The target is an antibiotic biosynthesis monooxygenase from Paracoccus: MGATSTYFQSEPSPMSCTCGHDHSAPTNLGRPEPKPGQIALSVKLICADMEQMKIALDHLPEHVALSRAEPGCLFFATAQSDDPLIWQIEELYADEAALDAHKERLASSAWAKVSAQLKREIERIDG

The starting binder is a nanobody (VHH): QVQLVESGGGLVQAGGSLRLSCAASGFTSDRPYMAWFRRAPGKEREFVAAIRWNDGDTFYTDSVKGRFTISRDHAKNTVSLQMNSLRPEDTAVYYCATGGDNRKFDYWGQGTRVTVSA

Co-folded model of the target and the binder:
């Protein structure tokens, strides 16, 4: 599955954090709510450090493209949050068979291999 | 205390180039990364690129790979972002930041505005 004053510059913001956290952050990245029989997954992908973040930066785009190419994958999107170590992934599948097909492809995928150490918090939402 | 000052923003037509600079003062070795983030109007701040100060290893978000290049200059204590093949969606305020290996970026510049017109 994440920017004319002074003159022509914005006013200085607080010291070391000019932007703070933006609490309007996307919560589901535009994923439709699951209809009866459909399955949604909301995933928080947590990088422990910059090296794990590089894994996501380098490899997540292919995982997104391959997931979107699955016939039963109705939605797949990712976003890095304002904390660059935290990524949101939103997924929607047509039915349990579609989710199972995704899991089977995932199990042998490059993404599964390179991202094995990354922590995930997964919420399943049934239609 | 670390202070970061960005420069080099401006107005440019799509397809053009800009080079941003970030001058650091008070920089210490316990902050091994320098990074660029951006905030487009109505959007959350997003990561653009980073460089590890000591060895020069680089990090890029997918939408800028092949178009943007981050570099550092040890003598001037600066990091730069060369932005080529600019697109209207690159329009944002660009922020320089510094951070540690396992820590969030906790020192930020004031930002420099980049506007890319169609």
């Amino acid at each position: 599955m994440g920017a004319t004053s002074t003159y022509f510059q914005s006013e200085p913001s607080p010291m070391s954090c000019t932007c703070g956290h933006d609490h309007s952050a996307p919560t589901n990245l535009g994923r439709p709510e699951p209809k009866p029989g459909q399955i949604a997954l909301s995933v928080k992908l947590i990088c422990a450090d910059m090296e794990q973040m590089k894994i996501a930066l380098d490899h997540l785009p292919e995982h997104v493209a391959l997931s979107r190419a699955e016939p039963g994958c109705l939605f797949f999107a990712t976003a890095q949050s304002d904390d660059p170590l935290i990524w949101q992934i939103e997924e929607l599948y047509a039915d349990e068979a579609a989710l199972d097909a995704h899991k089977e492809r995932l199990a042998s995928s490059a993404w599964a291999k390179v991202s094995a150490q990354l922590k995930r918090e997964i919420e399943r939402i049934d239609g | 205390q670390v202070q970061l000052v960005e420069s080099g923003g401006g107005l440019v037509q799509a397809g053009g180039s800009l080079r941003l600079s970030c001058a650091a003062s008070g920089f210490t070795s316990d902050r091994p990364y320098m990074a660029w983030f951006r905030r487009a109007p109505g959007k959350e701040r997003e990561f653009v690129a980073a460089i590890r100060w000591n060895d020069g290893d680089t990090f890029y978000t997918d939408s800028v790979k092949g178009r943007f290049t981050i570099s550092r200059d040890h003598a001037k204590n600066t990091v730069s972002l060369q932005m080529n093949s600019l697109r209207p969606e690159d329009t944002a305020v660009y922020y320089c930041a510094t951070g540690g290996d396992n820590r969030k970026f906790d020192y930020w510049g004031q930002g420099t505005r980049v506007t890319v017109s169609a």

The site combines a helical stretch of the target, including Met50, Met53, Lys54 and Leu57, with a loop around Pro84. At the start, binder Tyr33, Phe59 and Phe105 gather around target Met50, while framework residues Phe37 and Phe47 rest against target Pro84. Binder Arg52, Asp57 and Lys65 form salt bridges with target Glu51, Lys54 and Asp58, respectively.

Residues are numbered sequentially along each chain, not by an antibody scheme. All structures and effects on binding are computed, and none has been tested by experiment. Each variant is compared with the parent sequence, the best design up to that point.

## Arg52→Trp

Arg52→Trp in CDR2 is predicted to be very damaging. The arginine pairs with target Glu51, whereas the variant cannot be placed on the target with confidence. Exchanging a flexible cation for a bulky neutral ring plausibly costs both charge pairing and fit.

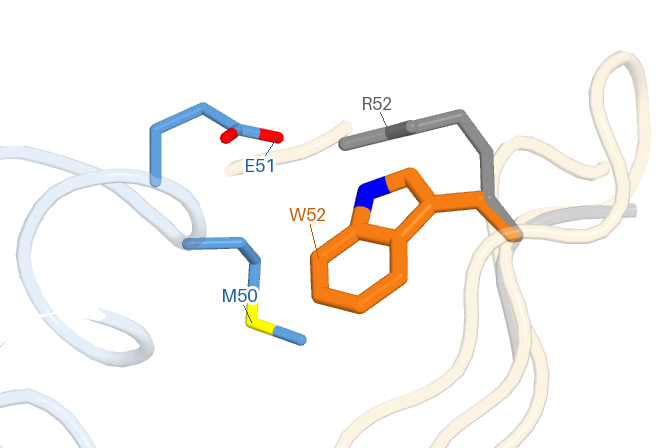
Arg52→Trp is laid onto the parent's pose near target Met50 and Glu51, with the old side chain gray, the new one orange and target residues blue. In every panel, a dashed line is a polar contact in that particular model; the discussion ignores those that don't recur across predictions.

## Tyr33→Phe and Asp106→Tyr

Together, Tyr33→Phe in CDR1 and Asp106→Tyr in CDR3 give a predicted gain, and both enter the parent sequence. Either ring at position 33 lies against target Met50, and neither residue at 106 makes a lasting contact. The binder shifts, adding a backbone hydrogen bond between its Asn102 and target Met50. Its Asp57 moves away from the like charge of target Glu51, although its Glu44 approaches target Asp82. Losing the hydroxyl may suit the nonpolar methionine, but neither mutation can be credited alone.

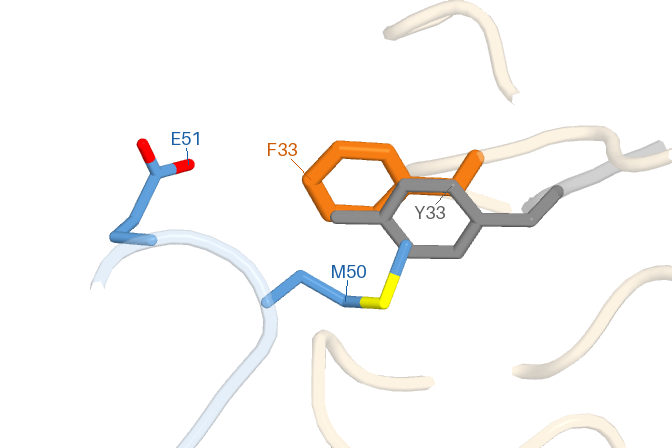
Tyr33→Phe is shown beside target Met50 and Glu51.

## Phe33→Ser

Phe33→Ser is predicted to diminish binding sharply. Serine still contacts target Met50, but the pose changes and binder Asp57 returns toward target Glu51. A small polar side chain probably covers the methionine less well than a ring.

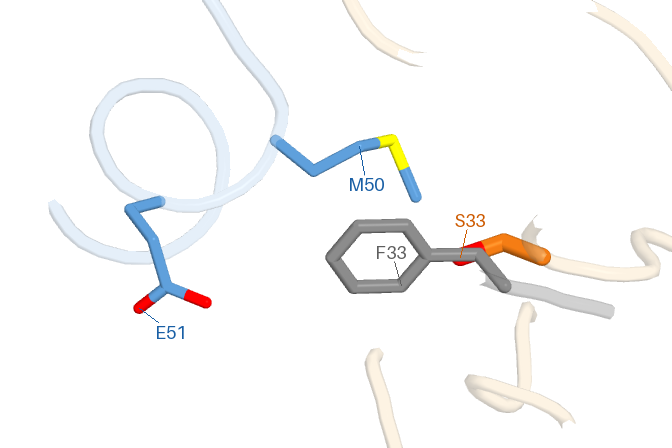
Phe33→Ser appears with target Met50 and Glu51.

## Phe59→Ile

In CDR2, Phe59→Ile brings a large predicted loss. Phenylalanine spans target Met50, Lys54 and Leu57, while isoleucine meets Met53 and Lys54. As the binder moves, its Asp62 leaves target Pro61 and its Lys65 loses a hydrogen bond to the backbone of target Leu57. Hydrophobicity alone seems insufficient, and the flat ring may help seat the neighboring framework.

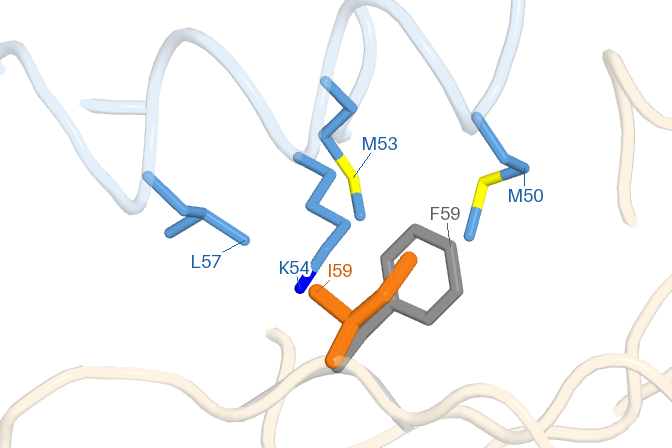
Phe59→Ile is shown with the parent laid onto the new pose, beside target Met50, Met53, Lys54 and Leu57.

## Phe105→Trp

Phe105→Trp in CDR3 is predicted to be strongly deleterious. Tryptophan keeps the contact with target Met50 and also reaches Pro84. However, binder Asn102 loses its backbone bond to target Met50, and binder Asp57 again nears target Glu51. The larger ring appears to gain its extra contact by displacing the binder.

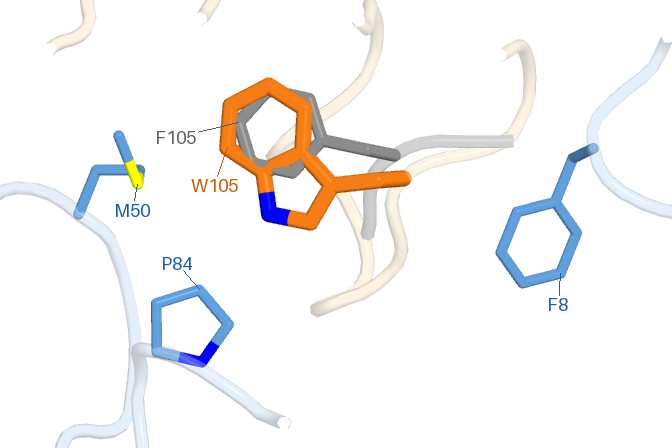
Phe105→Trp is drawn with target Phe8, Met50 and Pro84, with the parent laid onto the new pose.

## Phe33→Tyr and Arg52→Asp

The variant combining Phe33→Tyr and Arg52→Asp is far inferior by the score. The restored tyrosine still lies against target Met50 in a shifted pose, but aspartate gives up the salt bridge to target Glu51 and finds no stable partner. An acid may be poorly suited near that glutamate, though the two effects cannot be separated.

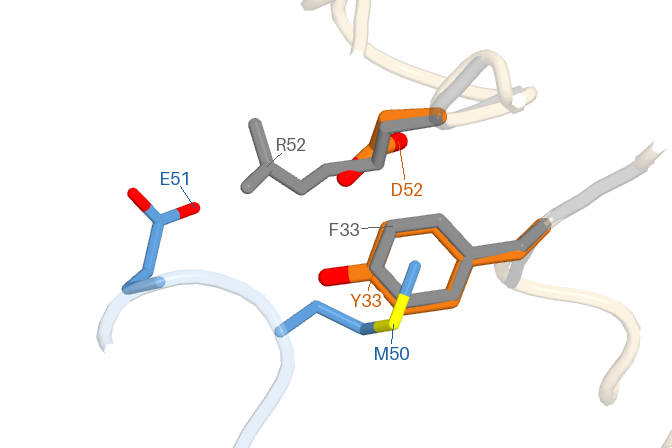
Phe33→Tyr and Arg52→Asp appear near target Met50 and Glu51, with the parent superimposed on the new pose.

## Phe33→Arg

A large predicted loss follows from Phe33→Arg. The ring that covers target Met50 is gone, and no reliable pose emerges. Together with the serine result, this suggests that the position prefers a nonpolar surface.

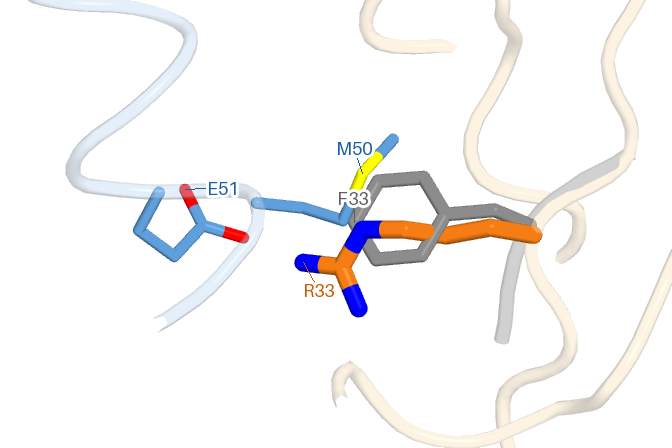
Phe33→Arg is laid onto the parent's pose beside target Met50 and Glu51.

## Phe59→His

Phe59→His is predicted to be highly damaging. The parent's ring sits across target Met50, Lys54 and Leu57, but the variant's placement is uncertain. Histidine is also flat, yet may be too small and polar for this patch.

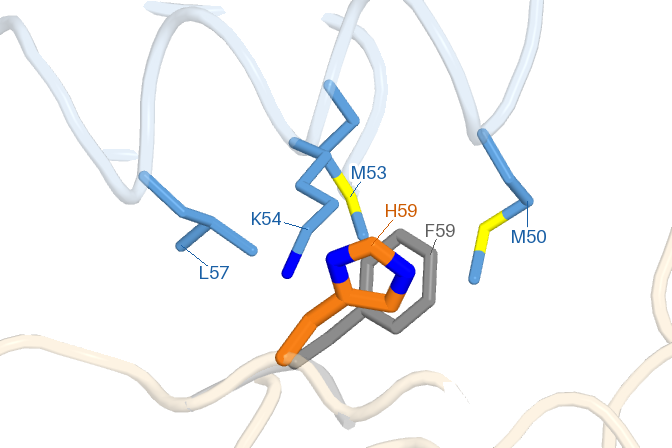
Phe59→His is overlaid on the parent's pose with target Met50, Met53, Lys54 and Leu57.

## Arg103→Gly

Arg103→Gly in CDR3 is predicted to boost binding and joins the parent sequence. Arginine rests against target Asp49, whereas glycine only grazes Met50, Pro84 and Leu85. The pose adjusts, and the backbone hydrogen bond to target Met50 passes from binder Asn102 to Asp101. Glycine's small size and conformational freedom may let the loop settle more comfortably.

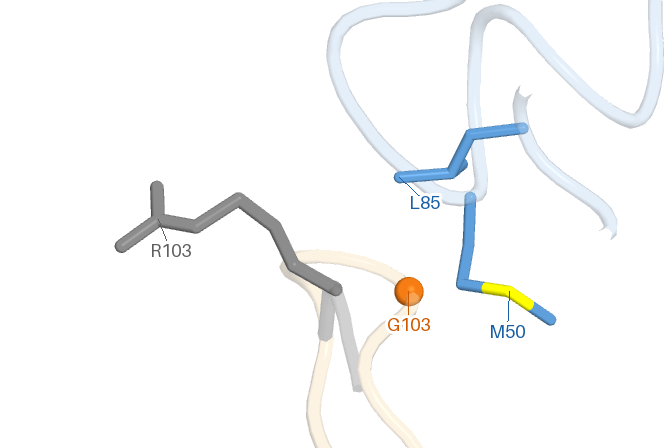
Arg103→Gly is shown near target Met50 and Leu85, with the parent laid onto the new pose.

## Gly103→Leu

Gly103→Leu is predicted to diminish binding greatly. Glycine's light contacts are with nonpolar target residues, Met50, Pro84 and Leu85, yet leucine yields no dependable pose. There may be too little room, or the loop may need a conformation that favors glycine.

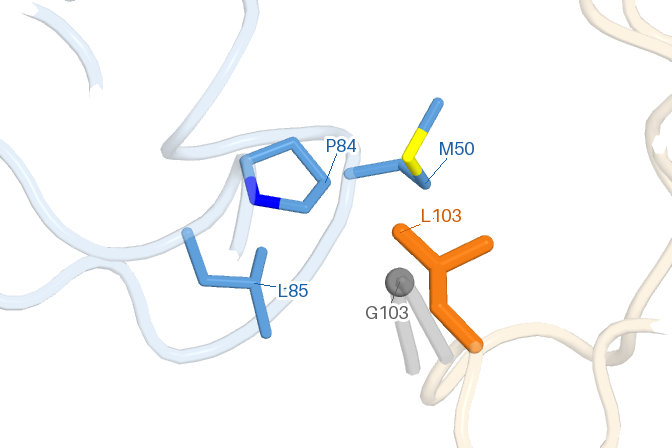
Gly103→Leu is laid onto the parent's pose among target Met50, Pro84 and Leu85.

## Gly100→Val and Asn102→Met

Pairing Gly100→Val with Asn102→Met in CDR3 produces a large predicted loss. Position 100 loses its faint contact with target Met50, and position 102 brushes target Asp49 and Met50 instead of Ala48, Asp49 and Leu85. Binder Asp101 also loses its backbone bond to target Met50, suggesting that the pair unsettles the loop.

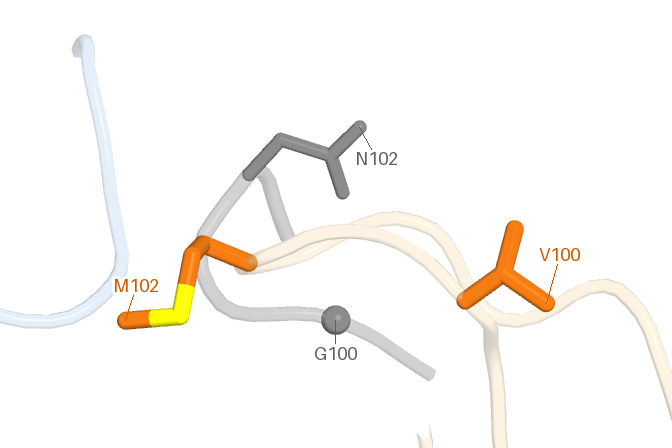
Gly100→Val and Asn102→Met are shown with the parent laid onto the new pose and no target residue close enough to draw.

## Ala50→Leu and Asp101→Met

Ala50→Leu in CDR2 with Asp101→Met in CDR3 is predicted to be severely deleterious. In the parent, binder Ala50 lightly touches target Met50 and binder Asp101 bonds to that methionine's backbone. The variant has no trustworthy pose, so crowding by either larger side chain is only a possible explanation.

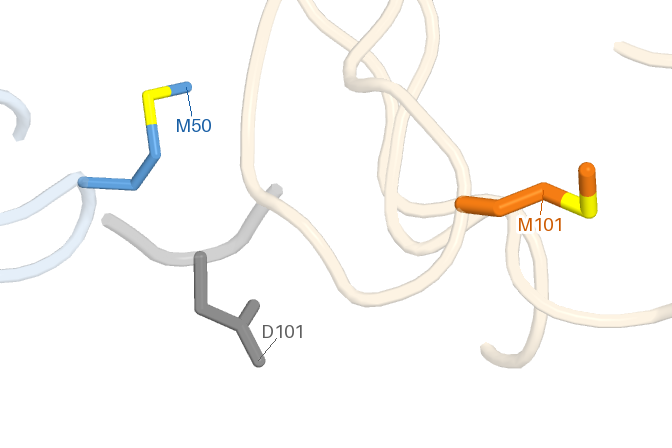
Asp101→Met is overlaid on the parent's pose next to target Met50.

## Gly103→Tyr

With Gly103→Tyr, the design is far inferior by the score. A large ring replaces a residue that just skims target Met50, Pro84 and Leu85, and the complex cannot be modeled confidently. As with leucine, bulk seems unwelcome here.

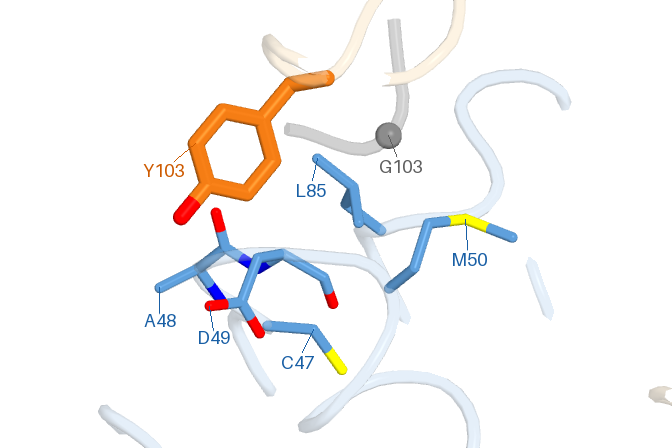
Gly103→Tyr is laid onto the parent's pose near target Cys47, Ala48, Asp49, Met50 and Leu85.

## Asn102→Arg and Gly103→Thr

Asn102→Arg plus Gly103→Thr is predicted to be very damaging. Glancing contacts give way to firmer ones, with arginine against target Ala48 and threonine against target Leu85, and binder Phe47 reaches target Pro84. Yet the shifted pose lacks the backbone bond from binder Asp101 to target Met50. The added packing apparently fails to compensate for the altered loop placement.

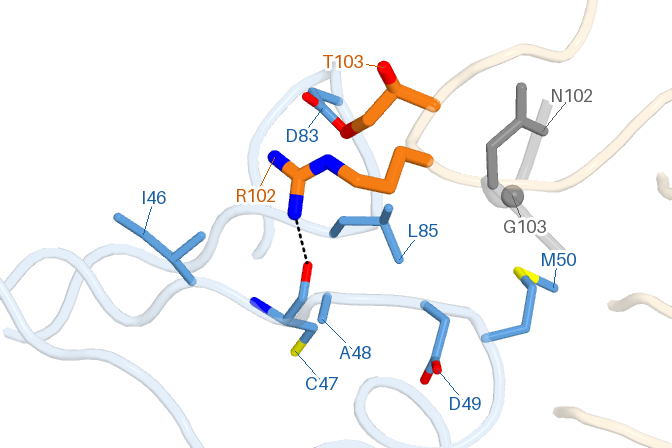
Asn102→Arg and Gly103→Thr appear with target residues including Ala48, Asp49, Met50 and Leu85.

## Ala50→Lys and Phe59→Glu

The CDR2 mutations Ala50→Lys and Phe59→Glu cause a steep predicted loss. Both parent residues touch target Met50, the alanine only lightly, and the ring also covers target Lys54 and Leu57. No convincing pose results, perhaps because charges are costly to bury on this largely nonpolar surface.

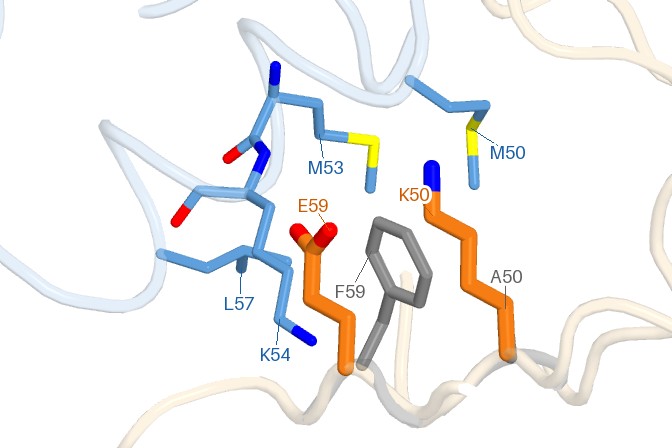
Ala50→Lys and Phe59→Glu are laid onto the parent's pose beside target Met50, Met53, Lys54 and Leu57.

## Gly100→Arg and Asp101→Ser

Gly100→Arg with Asp101→Ser is predicted to be neutral, and the parent sequence is retained. Despite a shift in pose, arginine grazes target Met50 as glycine does, and serine preserves the backbone hydrogen bond to it. That bond uses main-chain atoms, which may explain why the side chain can change.

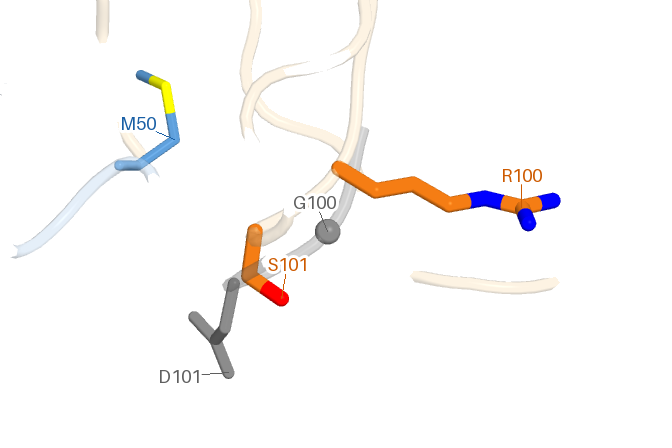
Gly100→Arg and Asp101→Ser are shown with target Met50.

## Asn102→Met

On its own, Asn102→Met is predicted to diminish binding, though less than when paired with Gly100→Val. The pose moves, but both side chains make only light contact with target Ala48, Asp49 and Leu85. The contacts do not explain the loss.

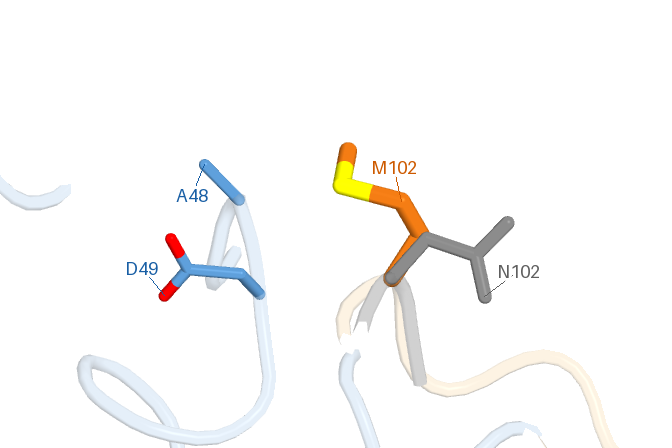
Asn102→Met appears near target Ala48 and Asp49, with the parent laid onto the new pose.

## The resulting design

The best design carries Tyr33→Phe, Arg103→Gly and Asp106→Tyr. It represents a predicted gain over the start, and its interface is modeled with confidence.

Its sequence is: QVQLVESGGGLVQAGGSLRLSCAASGFTSDRPFMAWFRRAPGKEREFVAAIRWNDGDTFYTDSVKGRFTISRDHAKNTVSLQMNSLRPEDTAVYYCATGGDNGKFYYWGQGTRVTVSA

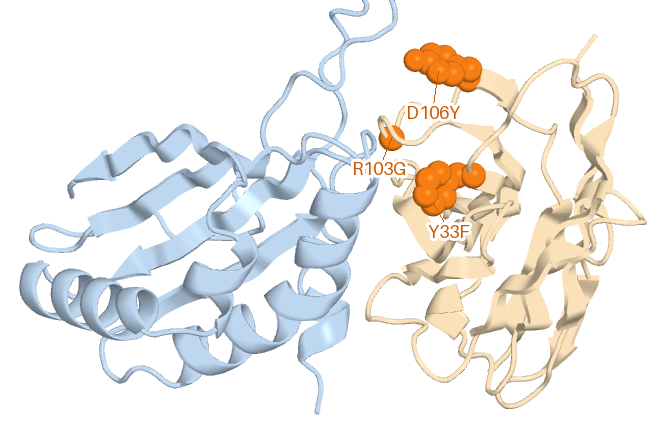
The final complex shows the target in pale blue and the binder in pale orange, with side chains that differ from the start as orange spheres.

The predictions favor a binder that surrounds target Met50 with phenylalanines at positions 33, 59 and 105, with Phe59 extending across target Lys54 and Leu57. Binder Phe37 on target Pro84 and binder Phe47 on target Met53 and Leu57 widen this nonpolar face. Around it, binder Asp57 and Thr58 engage target Lys54, binder Asp62 meets target Pro61, and binder Lys65 pairs with target Asp58. These supporting positions are untested by mutation. Both variants that replace binder Arg52 fare much worse, so arginine is the cautious choice, although its salt bridge is not among the final contacts.

In CDR3, the predictions favor glycine at 103, asparagine over methionine at 102, and a backbone able to hydrogen-bond to target Met50, with either aspartate or serine at 101 in the contexts tried. They argue against polar or charged replacements for the rings at 33 and 59, isoleucine at 59, tryptophan at 105, bulk at 103, and extra packing that comes at the expense of the backbone bond.